The starting design is a 119-residue nanobody that lies against bacterial phosphoribosylglycinamide formyltransferase, meeting it with both loops and framework. All structures and effects described here are computational: a prediction, not an assay, decides each outcome. Residues are numbered sequentially along each chain, not by an antibody scheme.

Target sequence: MSARLAVLVSGGGSNLQAVLDACARGELSACVVGVVSNRVDAFALERARLAGVPHTVVPPLTGEARSDYDARLRDAVQHWQPDVVVLAGFMRVLSRVFLDAFALRVVNLHPALPGELPGVRAIERAHAEAVAGRRTRSGVMVHLVPDEGVDDGPVLAVAEVPMTADESFESFAARMHAAEHRLLVDALVQFLDLSSKGAQP

Starting design: QLQLVESGGGLVQAGGSLRLSCTASGRFLLLGWFRQGPGKEREFVALIILFNGWTYYADSVKGRFTISRDNAKNTLYLQMNSLKSEDTAVYYCAAFAIDEDTGSFHVYWGKGTRVTVSS

The two are predicted to dock like this:
Amino acid sequence: MSARLAVLVSGGGSNLQAVLDACARGELSACVVGVVSNRVDAFALERARLAGVPHTVVPPLTGEARSDYDARLRDAVQHWQPDVVVLAGFMRVLSRVFLDAFALRVVNLHPALPGELPGVRAIERAHAEAVAGRRTRSGVMVHLVPDEGVDDGPVLAVAEVPMTADESFESFAARMHAAEHRLLVDALVQFLDLSSKGAQP
Amino acid sequence: QLQLVESGGGLVQAGGSLRLSCTASGRFLLLGWFRQGPGKEREFVALIILFNGWTYYADSVKGRFTISRDNAKNTLYLQMNSLKSEDTAVYYCAAFAIDEDTGSFHVYWGKGTRVTVSS
């Protein structure tokens, strides 16, 4: 039985594409049943369209309270009745208005090691630190989002990415994105693996 | 259908301890505890990820609460130490699991057990 995934995006959607490709080749026993963007110009929406996946845009309204926005987002996502909600480059912090509707079932990808570089632009910040001689490694994690904590939820998977001070940002970002794609798919495969479930420690 | 049965709630003085139990058997992805205090929304407390055994706690309970599981007894535990009045709530066992009949994923909730912390 394939798990039903809803994917939330804000931008280019390369992580969405990695998930779509893994589903299509049978590596991930899931299907993407909906894609939501908070931005009308997100290229991820075109990826969804090309893949024949339902998609919609839920942009913030001028003056809208965050809880009201999150209620509209929740309702849009609930329409597809997903098993798991995947935040893949989604650039808004979600409140309990959203998270409580999907308790235990919200997964985020963050391009940093656990406990490091919370929030936006983690790849850029890691590179700046390495150029300054303050960092020799970064990484990618996939984690659950059980509450409003920013990038600090229970870790499902992690991958370390070594750094040097003389690597270009473009080269580092490419290696980070490749690590993101691989880790997100691997984490979802492991998390959703039906063949090994049961009362395991 | 999977059923979750909590026990171990009660009245306790601040600074005291309680251990909650939840009997659960089946194929799980996650097991956890949530709570709902008077006039509040249900909130996350702790969880355990079954495939790697990692645990996670809400900030408000870190260092005071411990989640654990006894596979032989099919029982999830929440050890609650150094209890505070703000811990007063109905505590719910929760599971993200596979429905054996349909193969679909679901979140299952227990009926709850009340914990009252007196000052």

Binder residues Leu29, Leu30, Phe51 and Phe96 gather around Phe191, on a helix near the target's C terminus. To one side, the binder's Phe44, Leu47, Ile49, Trp54 and Tyr56 cover the target's strand and loop residues between Leu144 and Leu156. Elsewhere, binder Phe34, Val107 and Trp109 meet the target loop from Ala103 to Arg105.

The first variant carries V107T, at a valine that rests against target Arg105. Predicted binding after V107T is stronger. Threonine is about the size of valine but bears a hydroxyl group, and it forms hydrogen bonds with Arg105 and the backbone of target Ala103. These probably account for the gain, although a salt bridge also appears between binder Glu43 and target Arg96. This variant becomes the parent sequence, the best design so far and the one on which further substitutions are made.

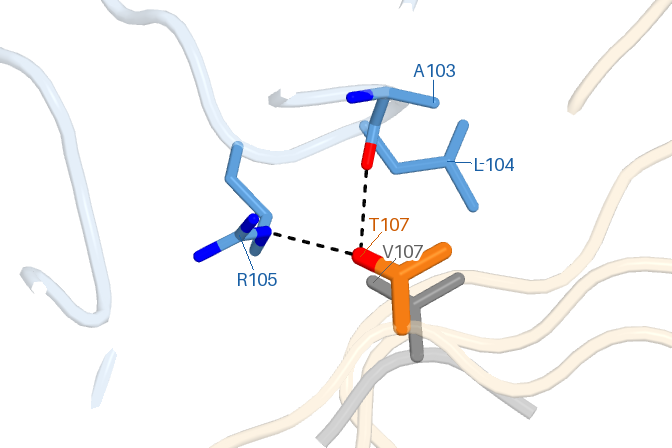
V107T is shown with target Ala103, Leu104 and Arg105, with the old side chain gray, the new one orange and target residues blue. Each close-up shows one of several predicted models, with close polar atoms joined by dashes; the discussion ignores those that don't recur across predictions.

F96Y+T107D alters that threonine together with Phe96, which sits among target Val84, Leu104, Arg105 and Phe191. In the prediction, this variant looks like a far worse binder than the parent sequence. It cannot be placed reliably on the target, so no contacts explain the loss. Either a hydroxyl in largely nonpolar surroundings or a carboxylate near a backbone carbonyl could be responsible.

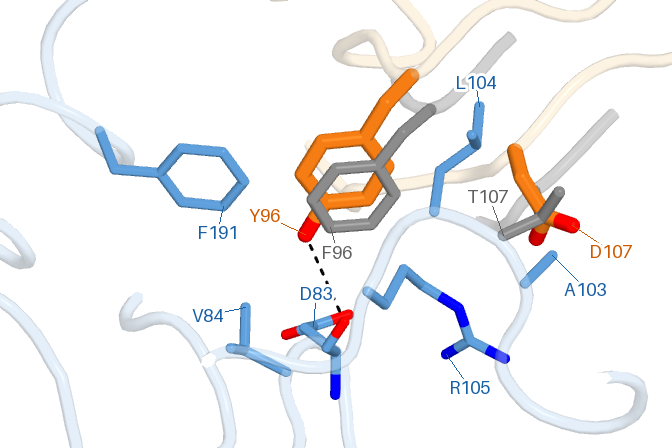
F96Y+T107D is shown with target Asp83, Val84, Ala103, Leu104, Arg105 and Phe191.

F51T+I98V shrinks two binder side chains: Phe51, which contacts target Leu156, Gln190 and Phe191, and Ile98, which contacts target Leu194. Versus the parent sequence, this variant is predicted to be the weaker binder. Val98 still reaches Leu194, but Thr51 exchanges the ring's partners for target Lys197, and binder Ile49 loses Leu156. The missing aromatic bridge between strand and helix is the likelier cause, though the substitutions are not separated.

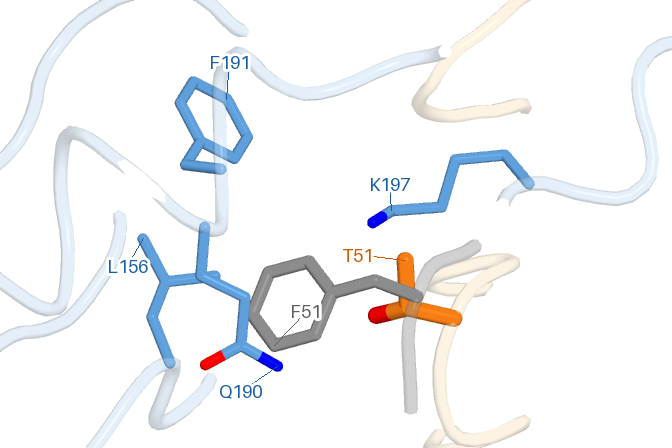
F51T is shown with target Leu156, Gln190, Phe191 and Lys197.

F51E+Y56H replaces the same phenylalanine along with Tyr56, which lies on target Pro146 and the loop from Asp152 to Pro154 and hydrogen-bonds to Asp152. This form of the binder is expected to grip the target less tightly. Glu51 touches only target Leu194, while His56 retains Gly153 and Pro154 without the hydrogen bonding. Both may contribute, since a charged group is a poor match for leucine and phenylalanine, and histidine lacks the reach of tyrosine.

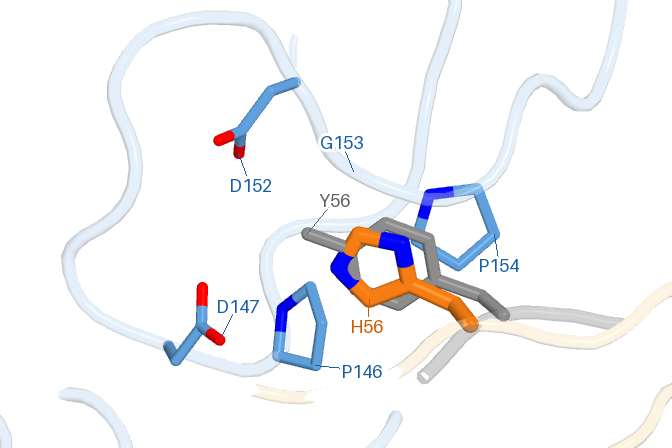
Y56H is shown with target Pro146, Asp147, Asp152, Gly153 and Pro154.

F96L+S104N removes the ring lodged between target Val84 and Phe191 and changes binder Ser104, which only grazes target Asp83. If these substitutions are made, binding is predicted to be poorer. Leu96 keeps target Leu104 and Arg105 but reaches neither Val84 nor Phe191, and Asn104 remains peripheral. This suggests that position 96 needs a particular size and shape as well as hydrophobicity.

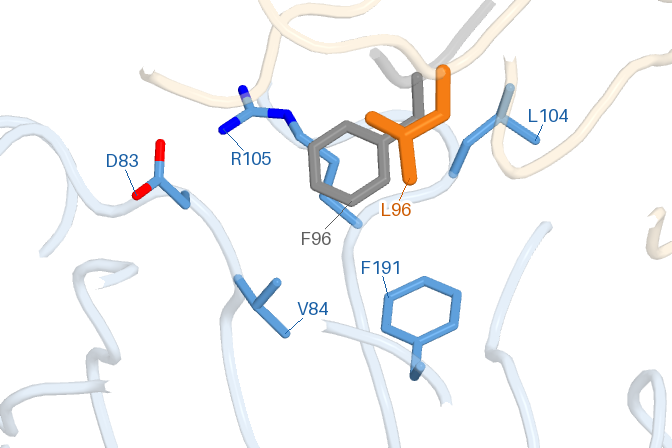
F96L is shown with target Asp83, Val84, Leu104, Arg105 and Phe191.

F96N+D99N puts a small amide in place of that ring and neutralizes binder Asp99, which has no lasting contact with the target. Computed binding after F96N+D99N is much weaker. Asn96 touches only target Leu104, hydrogen-bonding to its backbone, and Asn99 still has no steady partner. Binder Leu30 and Phe51 also lose target Phe191, so the new bond seems poor compensation for a loosened hydrophobic cluster.

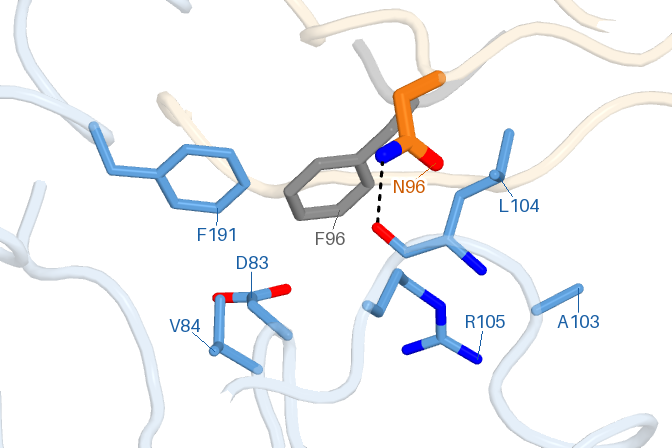
F96N is shown with target residues including Val84, Leu104 and Phe191.

A94K+T107A lengthens binder Ala94, which just brushes target Leu104, and removes the threonine bonded to target Ala103 and Arg105. As modelled, the variant looks like a far worse binder than the parent sequence. No dependable arrangement of the complex emerges, leaving the cause uncertain. Alanine has no hydroxyl to offer, and a lysine beside Leu104 may be both crowded and poorly solvated.

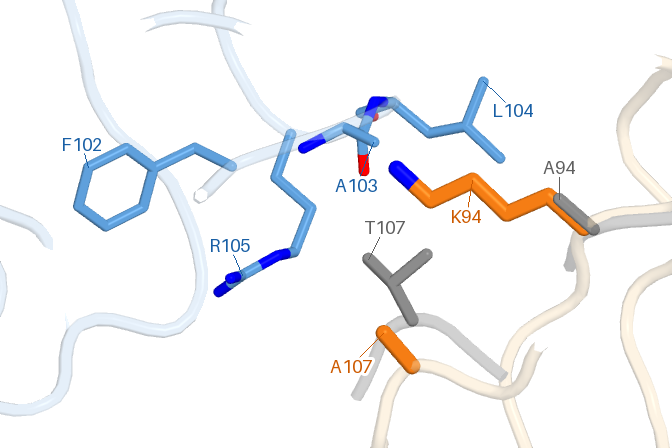
A94K+T107A is laid onto the earlier design's pose, with target Phe102, Ala103, Leu104 and Arg105.

F96Y alone adds a hydroxyl to the ring that contacts target Val84, Leu104, Arg105 and Phe191. Versus the parent sequence, this variant is predicted to be much the weaker binder. Tyr96 hydrogen-bonds to the backbone of target Asp83 but gives up Val84, while binder Phe51 loses Phe191 and Thr107 loses its bond to Arg105. Accommodating the hydroxyl apparently disturbs the surrounding fit. This substitution could therefore explain the F96Y+T107D result without any contribution from the aspartate.

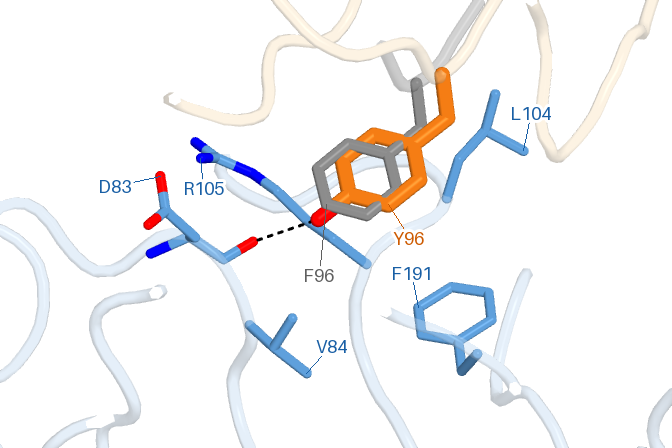
F96Y is shown with target Asp83, Val84, Leu104, Arg105 and Phe191.

F51Y+F96R changes both of the binder phenylalanines that lean on target Phe191. This form is expected to grip the target far less tightly. Its position on the target is too uncertain for contacts to be read. Burying a charge at position 96 is a plausible cause, given the other variants there, and the effect of Tyr51 itself remains unknown.

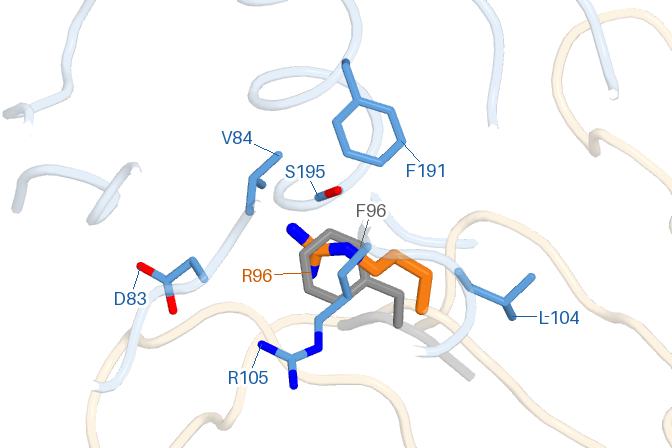
F96R is shown with target residues including Val84, Leu104, Arg105 and Phe191.

S104K+F105I pairs a change at the peripheral serine near target Asp83 with one at binder Phe105, which rests on target Ala3, Asp83 and Leu192. If both are made, modelled binding is poorer. Ile105 preserves the contact and backbone hydrogen bond with Asp83 but loses Ala3 and Leu192, and Lys104 only skims target Gln81 and Asp83. The shorter, branched isoleucine probably cannot span the surface that the ring covers.

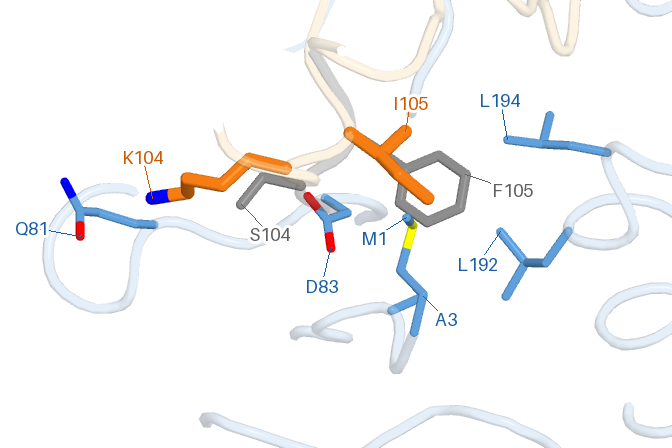
S104K+F105I is shown with target residues including Ala3, Gln81, Asp83 and Leu192.

L29I moves the branch point of a binder leucine that touches target Phe191 in the parent sequence. Predicted binding after L29I is about the same. Ile29 keeps Phe191 and adds target Leu194, while binder Tyr56 loses a hydrogen bond to target Asp152. Either isomer appears to suit this nonpolar helix surface, and the substitution is not carried forward.

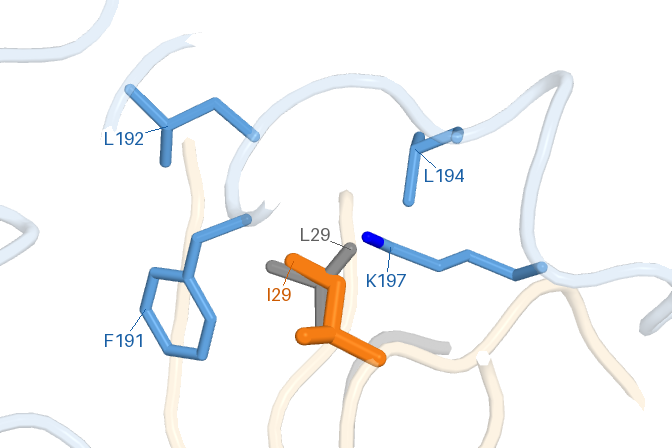
L29I is shown with target Phe191, Leu192, Leu194 and Lys197.

I49L+F51T alters two binder residues that share target Leu156: Ile49 also meets Leu144 and Pro154, and Phe51 meets Gln190 and Phe191. The variant looks, by computation, like a worse binder than the parent sequence. Leu49 holds only Pro154, and Thr51 has no persistent partner. Reduced cover of the target's strand leucines is a reasonable explanation, and it agrees with the earlier variants bearing threonine or glutamate at position 51.

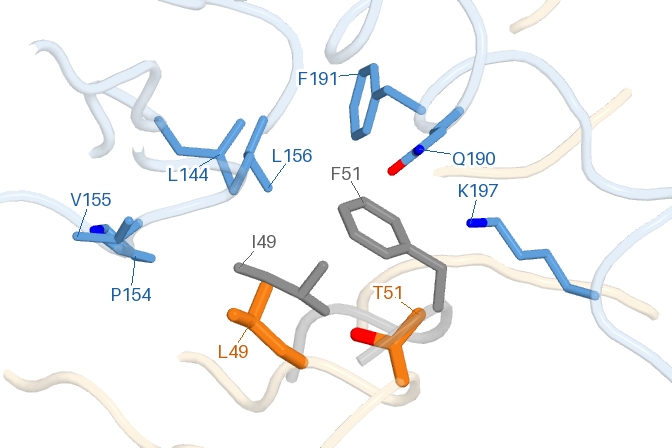
I49L+F51T is shown with target residues including Leu144, Pro154, Leu156 and Phe191.

F28I+I98F changes binder Phe28, which lightly touches target Gly198 and Ala199, and Ile98, which lies against target Leu194. This form of the binder is predicted to grip the target more tightly. Phe98 keeps Leu194 and extends to target Met1, whereas Ile28 merely brushes Ala199. The added nonpolar contact is the more evident explanation, although neither substitution is tested alone. Both join V107T in the parent sequence.

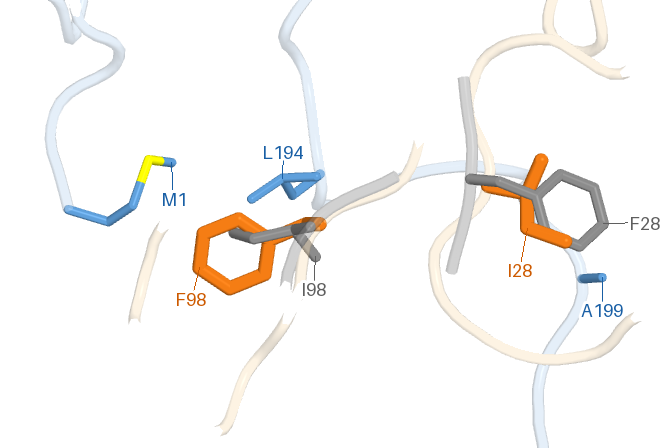
F28I+I98F is shown with target Met1, Leu194 and Ala199.

F96Y is then made in this new background, where Phe96 still contacts target Val84, Leu104, Arg105 and Phe191. With this substitution, binding is expected to be far poorer. Tyr96 again trades Val84 for a hydrogen bond to the backbone of target Asp83, and binder Phe51 again loses Phe191. Binder Arg27 and Ile49 lose contacts too. The recurrence suggests that the site itself fits the hydroxyl badly.

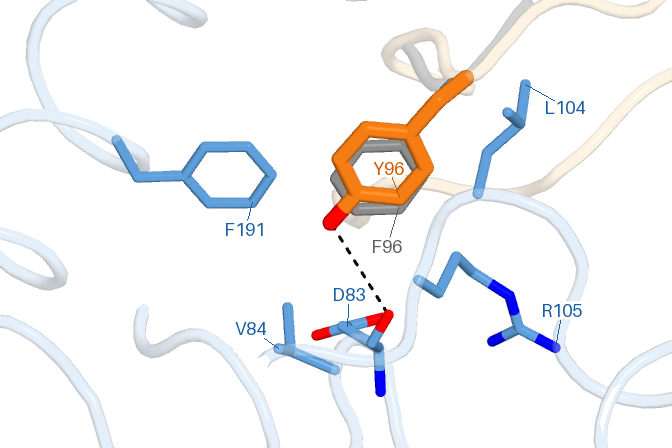
F96Y is shown among target Asp83, Val84, Leu104, Arg105 and Phe191.

I28L+L30V changes binder Ile28, in marginal contact with target Ala199, and shortens Leu30, which sits against target Leu104, Leu144 and Phe191. Versus the parent sequence, this variant is predicted to be the stronger binder. Leu28 makes no stable contact, and Val30 keeps the leucine's partners. Elsewhere, binder Leu47 reaches target Leu104, binder Asn52 hydrogen-bonds to the backbone of target Val155, and target Asp100 gains a salt bridge with binder Arg42 while escaping the like charge of Glu41. The smaller valine may let the surfaces settle differently, but the local contacts do not establish which substitution matters. Both are retained.

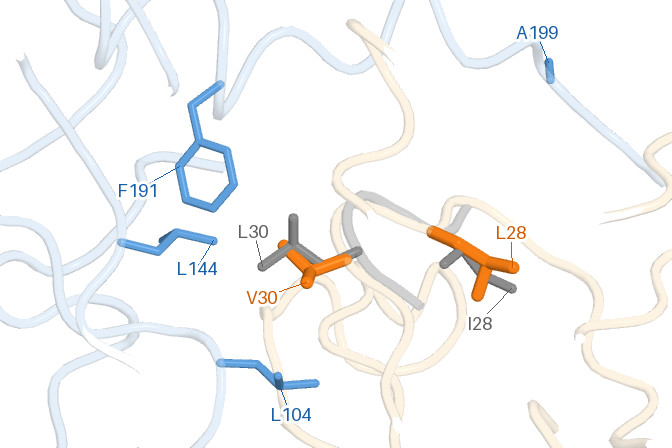
I28L+L30V is shown with target Leu104, Leu144, Phe191 and Ala199.

The best design overall is thus F28L+L30V+I98F+V107T relative to the start. It is predicted to bind far better than the starting design, and its interface is modelled with confidence.

Final design: QLQLVESGGGLVQAGGSLRLSCTASGRLLVLGWFRQGPGKEREFVALIILFNGWTYYADSVKGRFTISRDNAKNTLYLQMNSLKSEDTAVYYCAAFAFDEDTGSFHTYWGKGTRVTVSS

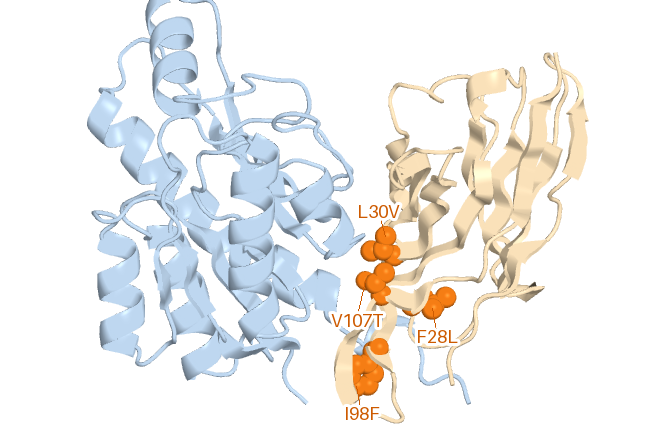
The whole final complex is shown with the target pale blue, the binder pale orange and the side chains that differ from the start as orange spheres.

For this target, the predictions favor a closely fitted hydrophobic center around target Phe191, Val84 and Leu104. Binder position 96 has the clearest preference, for phenylalanine, while position 29 accepts leucine or isoleucine. Paired substitutions suggest, less directly, valine at 30, isoleucine at 49 and phenylalanine at 51 to cover the target's Leu144, Leu156 and Phe191, and phenylalanines at 98 and 105 to span its N terminus and C-terminal helix. Polar groups are favored where they meet target loops without disturbing this packing, most clearly threonine at 107 against Ala103 and Arg105, and probably tyrosine at 56 against Asp152. The changes to avoid are polar, charged or smaller residues at 96, even those that gain a hydrogen bond, and, more tentatively, loss of the rings at 51 and 105 or a long, charged side chain at 94.